The target is a TlpA family protein disulfide reductase from Phocaeicola massiliensis.

Target sequence: ITSPEPATAKSKAASERIRALIKKRYYVEPKDTTMGAKLQLAFPHISKKKINTDSIAEEYVLVDFWASWCVPCRKETPFLKMAKERYKDKLAIYAVTIDADTLKWEKAIEEDSTRYFIHVRGVSDRNVPDKQVRALKIKSIPRNFLLDKERRIIAKDLRGEELLNALEQLISQK

Starting minibinder: MERLLERAKQIESMSDSELLDFVEEFARETGDSSPVMVFLRLVRNASPEEREDLKIFLQDYIERVLRRLQ

This is the structural model for those sequences.
């Protein structure tokens, strides 16, 4: 009579192998995300043409990592819209989706009326997180970075009213 | 969510497409995107053994989170 392996031991062993696999197969050199570090990103638009954050005309860029299925991300969308409307030609929203399904991605853009954001893809055509997403160590979403004119990080993970207040301090004081 | 907990017990039998839909639903219901991120990193190039390990890992994680939320 054989005894089944304990579920806890089996799940612990699988977890160790999964963590080792991520380290070994999918490691990328981390990008410096400390305050003041230069952050250059270039993700493909749905047309496959890459949009480089350095080529964006607006002085400030808010890089926002989101997905259609991410409820906390979608709750932030009204604040992102208010920020863009308030600061129009000074602020660009650079929205990087983690959606694997481009139809869900496009539907969410329509539902939230965010076509005027810059929409780019953080998941490759092979449906794997882009190297840049991995280098930023994006392990969960939402995540965001506020970039200045020289594309240096001047704020991280701003949410709700905190986002609007920070933008007022940083943009209106100029 | 009793329905999510019952579905989590069935992860072993899910196709890749079914599992993606499930981890996205889990993220929608709980706000926890970690299972989606792990799935996307690994599933494309996973061997059968690695895929089994991924499913065991995801089931354990999801069940633990859901039980804490009850």
């Amino acid at each position: 009579i054989t005894s089944p392996e304990p579920a806890t031991a089996k799940s612990k062993a699988a977890s160790e192998r999964i963590r080792a696999l991520i380290k070994k197969r999918y490691y990328v050199e981390p990008k410096d995300t400390t305050m003041g570090a230069k952050l250059q990103l270039a993700f493909p638009h749905i047309s496959k043409k890459k949009i480089n954050t350095d080529s964006i005309a607006e002085e400030y860029v808010l890089v926002d990592f989101w997905a259609s299925w991410c409820v906390p991300c979608r709750k932030e969308t009204p604040f992102l819209k208010m920020a863009k409307e308030r600061y129009k030609d000074k602020l660009a929203i650079y929205a990087v989706t983690i959606d694997a399904d481009t139809l869900k991605w496009e539907k969410a853009i329509e539902e939230d009326s965010t076509r005027y954001f810059i929409h780019v893809r953080g998941v490759s055509d092979r449906n794997v997180p882009d190297k840049q997403v991995r280098a930023l160590k994006i392990k969960s979403i939402p995540r965001n970075f506020l970039l200045d004119k020289e594309r240096r990080i001047i704020a991280k993970d701003l949410r709700g009213e905190e986002l609007l207040n920070a933008l007022e301090q940083l943009i209106s004081q100029k | 969510m009793e329905r999510l907990l019952e579905r989590a017990k069935q992860i072993e039998s899910m196709s890749d497409s079914e599992l993606l839909d499930f981890v996205e639903e889990f993220a929608r219901e709980t706000g926890d995107s970690s299972p989606v991120m792990v799935f996307l990193r690994l599933v494309r190039n996973a061997s059968p053994e690695e895929r089994e390990d991924l499913k065991i890992f995801l089931q354990d994680y999801i069940e633990r989170v859901l039980r804490r939320l009850q």

Every structure and every statement about binding here comes from a computed prediction, with nothing measured in the lab.

## Round 1: E24F

The binder's E24, on helix 2, lies against the target's W69 and forms a salt bridge with its K104. With phenylalanine in this position, computed binding goes down.

F24 still touches W69 but cannot pair with the lysine, and the binder's D21 loses its own salt bridge to K104. An aromatic ring seems a poor trade for that charge pairing, so E24 stays.

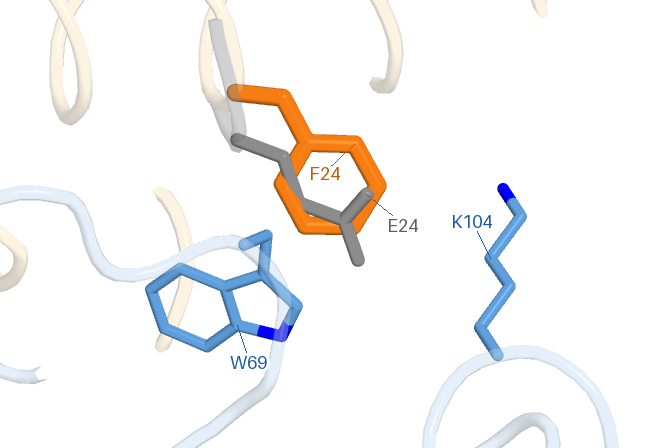
E24F beside the target's W69 and K104, with the old side chain in gray, the new one in orange and target residues in blue. Each close-up shows one of several predicted models, with close polar atoms joined by dashes; the description keeps to bonds found in a majority of the models.

## Round 2: D60H

On helix 4, the binder's D60 rests against the target's S11. Replacing it with histidine leaves predicted affinity about the same.

H60 keeps that contact and also reaches the target's A7. The aspartate had no salt bridge to lose, and the extra contact apparently adds little. The replacement is not kept.

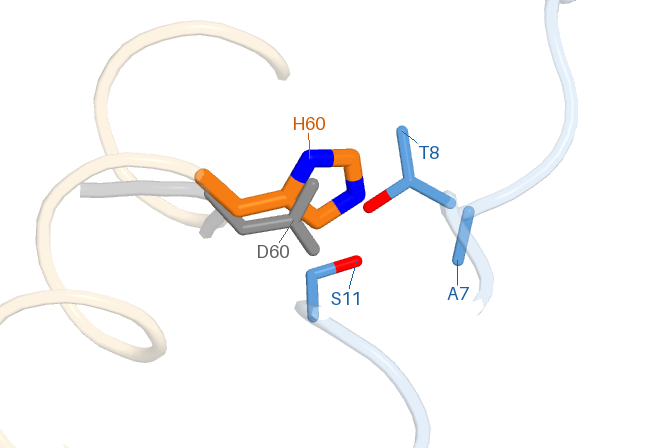
D60H with the target's A7, T8 and S11.

## Round 3: V36W

V36, on the binder's helix 3, also touches the target's W69. Swapping it for tryptophan is predicted to destabilize the complex.

W36 reaches both W69 and I98 of the target, but its binder neighbor M37 slips off I98 and I138, and the D21 salt bridge disappears. The large ring probably competes with M37 for space. Valine remains.

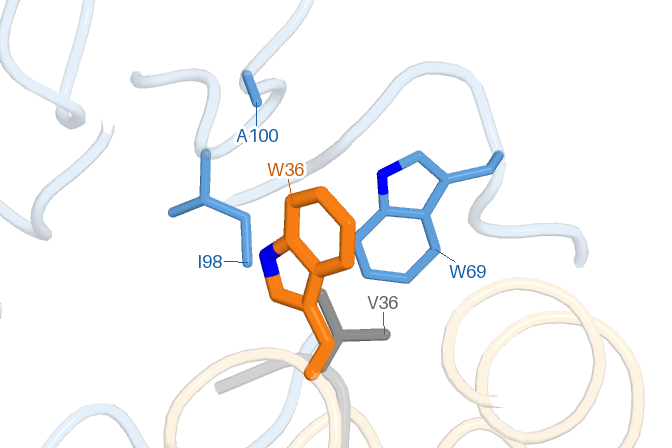
V36W near the target's W69, I98 and A100.

## Round 4: L40F and D53E

The binder's L40, on helix 3, contacts the target's P129. Its D53, on helix 4, sits against the target's A14, R17 and I18 and makes a salt bridge with R17. When both are replaced, the modelled interaction gets much weaker.

F40 spreads across the target's I98, A100, V123 and P129, while E53 only grazes R17 and I18 and loses the salt bridge. Glutamate has the same charge but may be too long to fit. The phenylalanine's bulk could also be responsible, since neither replacement is tested alone. Both are dropped.

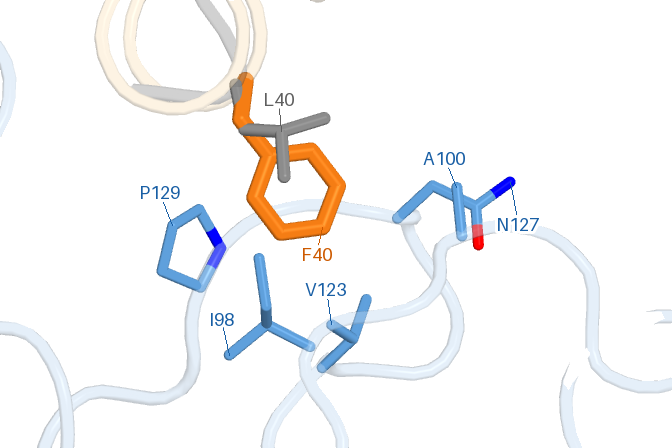
L40F among the target's I98, A100, V123, N127 and P129.

## Round 5: M37F

The binder's M37 projects from helix 3 toward I98, I138 and K139 in the target's loops. With phenylalanine here, predicted affinity increases.

F37 holds those contacts and extends to the target's S140 and I141, while the binder's E24 gains a hydrogen bond to W69. A flat, rigid ring likely fills this largely nonpolar site better than flexible methionine does. M37F is carried forward, making this the best design so far.

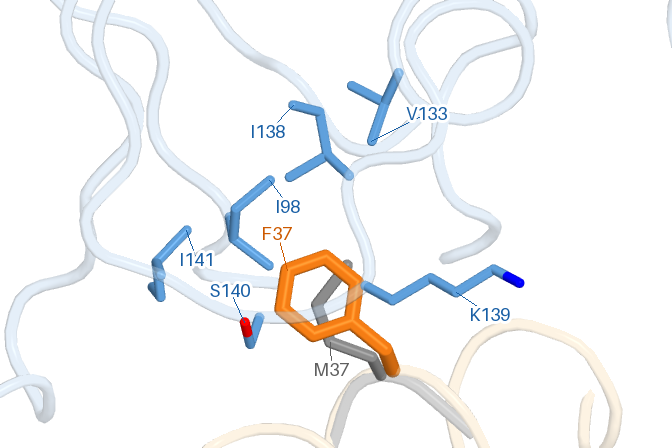
M37F with the target's I98, V133, I138, K139, S140 and I141.

## Round 6: E24W

The binder's E24 now hydrogen-bonds to the target's W69 as well as lying against it and pairing with K104. Putting tryptophan in its place sends computed binding sharply down.

W24 touches W69, but the hydrogen bond is gone, as are the salt bridges from both E24 and D21. On the binder's helix 3, F37 lets go of I141 and L40 of P129. As with phenylalanine, ring contact does not appear to make up for the missing acid, and E24 is retained.

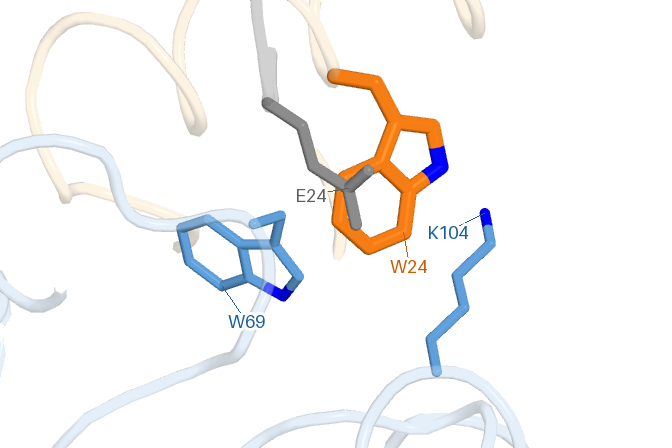
E24W next to the target's W69 and K104.

## Round 7: E24K

The same binder glutamate, partner to the target's W69 and K104, becomes lysine. The modelled interaction gets weaker.

K24 still leans on W69, but the hydrogen bond and the salt bridges to K104 are lost again, and positive charge now faces positive charge. Phenylalanine, tryptophan and lysine all preserve contact with W69 and all do worse, which suggests that the carboxylate is what counts. Glutamate stays.

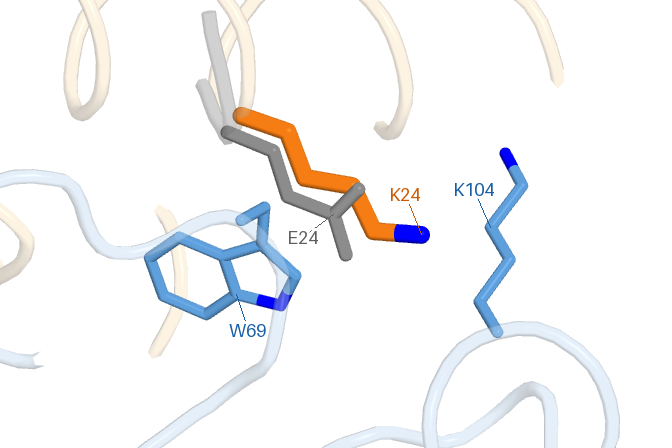
E24K with the target's W69 and K104.

## Round 8: A27L

One turn along helix 2, the binder's A27 sits against the target's W69. Leucine in this spot is predicted to destabilize the complex severely.

L27 reaches no target residue beyond W69. Farther away, the binder's L40, L42 and R44 lose touch with the target's P129, Y26 and V128, respectively, although V38 and D60 pick up contacts. Alanine probably lets the helix approach W69 closely, whereas a larger side chain shifts the whole binder. A27 is kept.

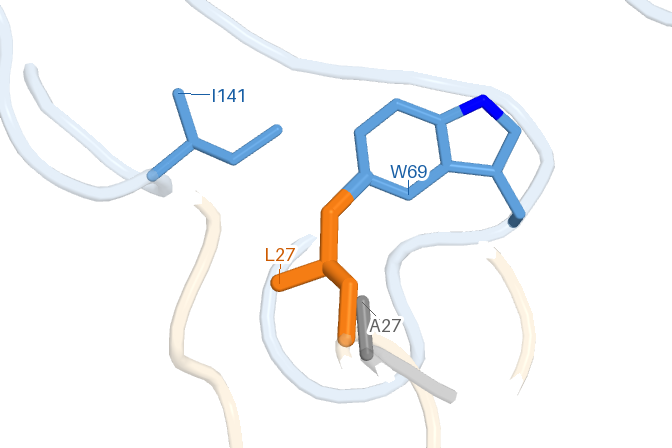
A27L beside the target's W69 and I141.

## Round 9: F37Y and E50D

The binder's F37 contacts the target's I98 and the stretch from I138 to I141. E50, on helix 4, touches the target's L21 and forms a salt bridge with R25. With the two replacements together, predicted affinity decreases steeply.

Y37 keeps I98 and K139 and gains P129, but leaves I138, S140 and I141. The binder's S33 also loses its hydrogen bond to the I141 backbone. D50 only brushes the target and no longer pairs with R25. The hydroxyl may not suit a nonpolar site, the shorter acid may not reach its partner, or both. The best design so far is unchanged.

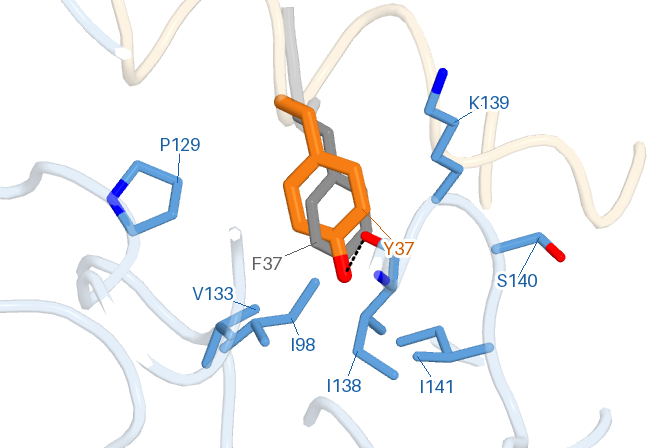
F37Y among the target's I98, P129, V133 and I138 through I141.

## Round 10: S33Q and R41Y

Both positions lie on the binder's helix 3. S33 touches the target's W69 and hydrogen-bonds to the backbone of I141. R41 contacts the target's P129, makes a backbone hydrogen bond to Y26 and sits near the similarly charged K139. Replacing the pair is predicted to stabilize the complex.

Q33 preserves the serine's interactions and also lies against S140 and I141. Y41 keeps the backbone hydrogen bond and nestles among the target's I22, Y26, P129 and R134. The binder's F37 gives up I138 and I141, and E24 loses its hydrogen bond to W69.

Broader packing and relief from the repulsion with K139 could both help, though the credit cannot be split between the replacements. Both enter the best design so far.

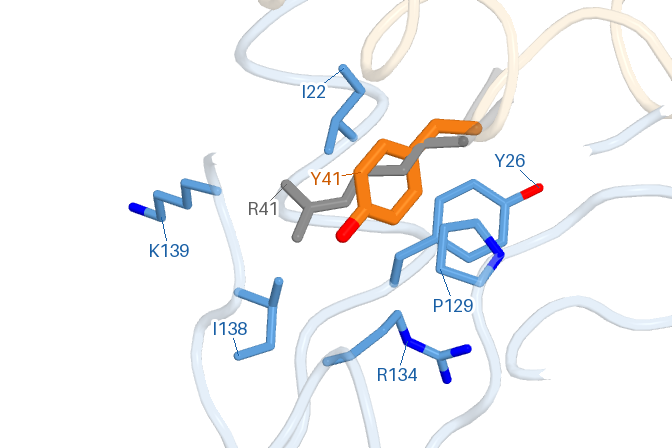
R41Y with the target's I22, Y26, P129, R134, I138 and K139.

## Round 11: F57Q

In the updated design, F57 on the binder's helix 4 touches only the target's S15. Computed binding holds about steady when it becomes glutamine.

Q57 contacts the target's I18 instead, and a salt bridge between the binder's R67 and the target's E5 disappears. Neither the ring nor that distant ion pair seems to contribute much. With no clear gain, F57 stays.

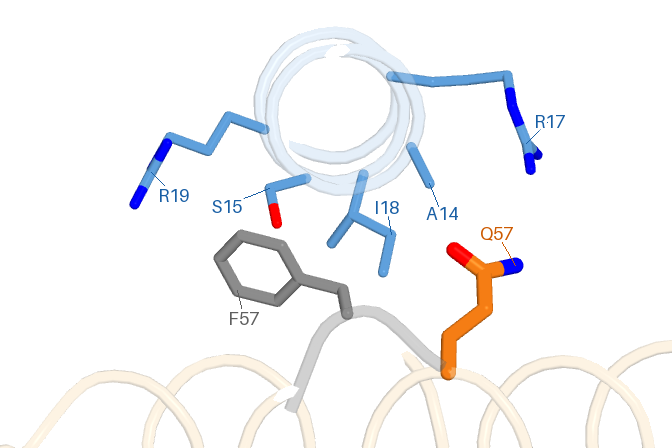
F57Q near the target's A14, S15, R17, I18 and R19.

## Round 12: D53N and L54Q

The binder's D53 lies against the target's A14, R17 and I18, with a salt bridge to R17, while neighboring L54 only skims I18. After both are changed to amides, predicted affinity decreases drastically.

The variant cannot be placed reliably on the target, so its contacts are unknown. Asparagine removes the charge that paired with R17, and glutamine replaces a leucine that may support the binder's own fold. Either could explain the drop, and neither is kept.

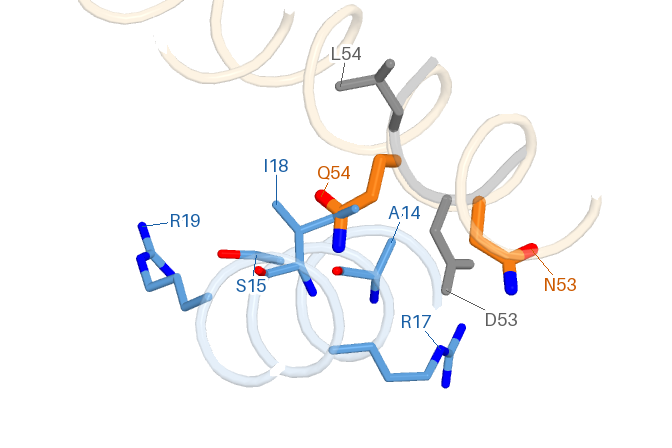
D53N and L54Q laid onto the earlier design's pose, with the target's A14, S15, R17, I18 and R19.

## Round 13: F57M

The binder's F57, in contact with the target's S15, is replaced by methionine. The modelled interaction is essentially unchanged.

M57 touches both S15 and I18. The binder's N45 and D60 gain hydrogen bonds, while R67 again loses its salt bridge. Aromatic, polar and flexible nonpolar side chains have now performed alike here, so the position looks tolerant. Phenylalanine remains.

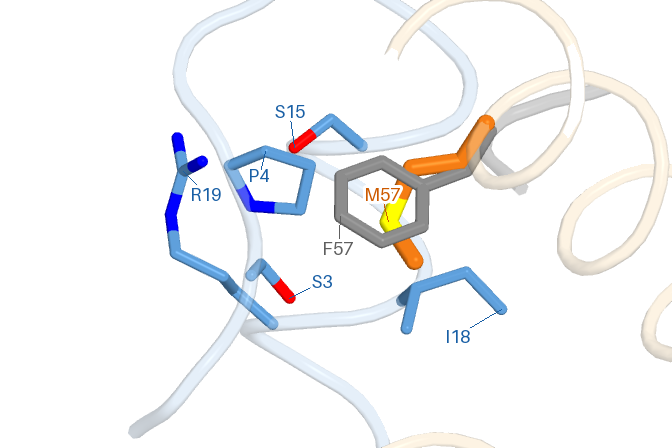
F57M with the target's S3, P4, S15, I18 and R19.

## Round 14: L42N and Q70N

The binder's L42, on helix 3, fits against I18, L21 and I22 on a target helix. Q70, its last residue, makes only glancing contact with the target's I1 and T2. With asparagine at both positions, computed binding goes down.

N42 retains only I22, and N70 has no lasting contact with the target. A small polar amide is a poor match for a hydrophobic patch, so L42N is the likelier cause, though it is not tested alone. Both replacements are discarded.

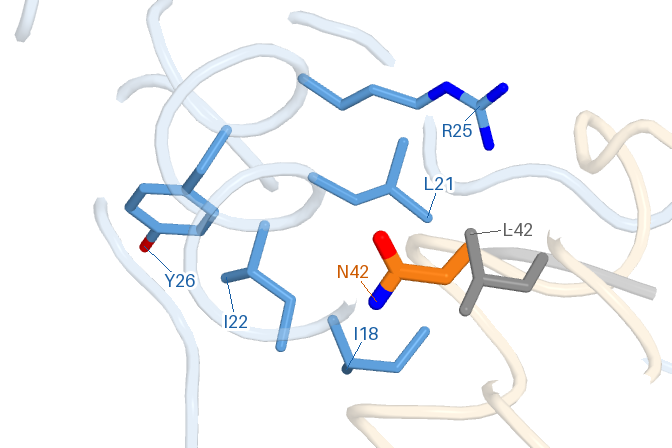
L42N beside the target's I18, L21, I22, R25 and Y26.

## Round 15: F37D

The binder's F37 now rests against the target's I98, K139 and S140. Changing it to aspartate makes the modelled interaction far weaker.

D37 barely reaches K139 and forms no salt bridge with it, and the binder's Q33 loses its packing against I141. A short, charged side chain probably leaves the nonpolar site unfilled and is costly to bury. Together with round 5, this points to a preference for hydrophobic bulk, and F37 stays.

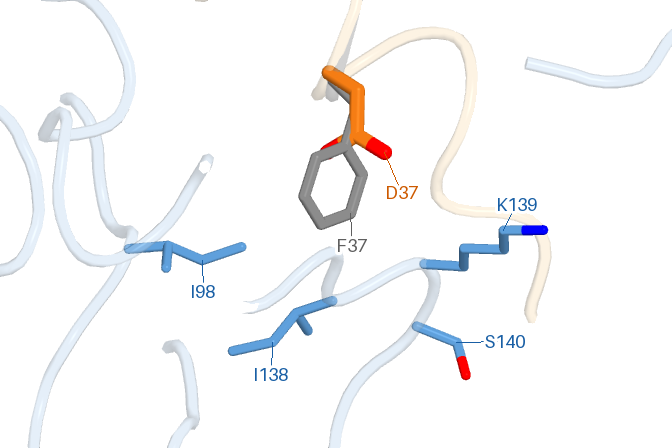
F37D with the target's I98, I138, K139 and S140.

## What this target wants

The best design overall comes from round 10 and carries S33Q, M37F and R41Y. Its predicted affinity is far higher than that of the starting design, and its interface is modelled with confidence.

Final minibinder: MERLLERAKQIESMSDSELLDFVEEFARETGDQSPVFVFLYLVRNASPEEREDLKIFLQDYIERVLRRLQ

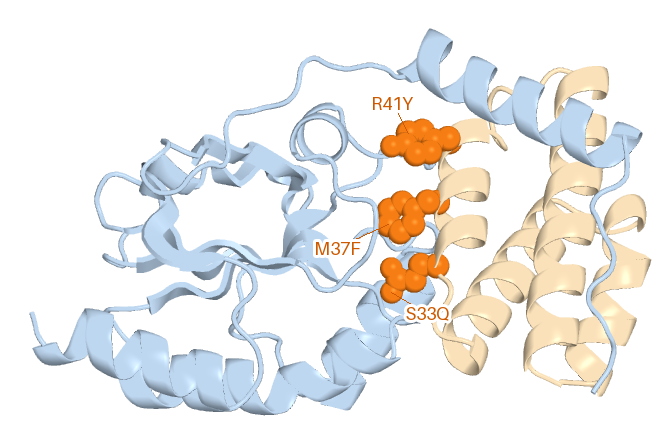
The final complex, with the target in pale blue, the binder in pale orange and side chains that differ from the start as orange spheres.

The predictions favor a well-packed helix 3 on the binder. Position 37 does best with phenylalanine against the target's I98, K139 and S140. Glutamine at 33 and tyrosine at 41 are favored as a pair, preserving backbone hydrogen bonds while covering more surface. Position 42 appears to need a hydrophobic side chain for the target's I18, L21 and I22.

On either side, the predictions favor acids facing the target's basic residues. The evidence is clearest for the binder's E24, which joins D21 in pairing with K104. E50 with the target's R25 and D53 with its R17 also look worth preserving, down to side-chain length, though they were changed only alongside other residues. Binder positions 57 and 60 tolerate the replacements tried.

The predictions argue against extra bulk at binder positions 27 and 36, where alanine and valine fit against the target's W69. They also disfavor losing the acid at 24 or placing one at 37.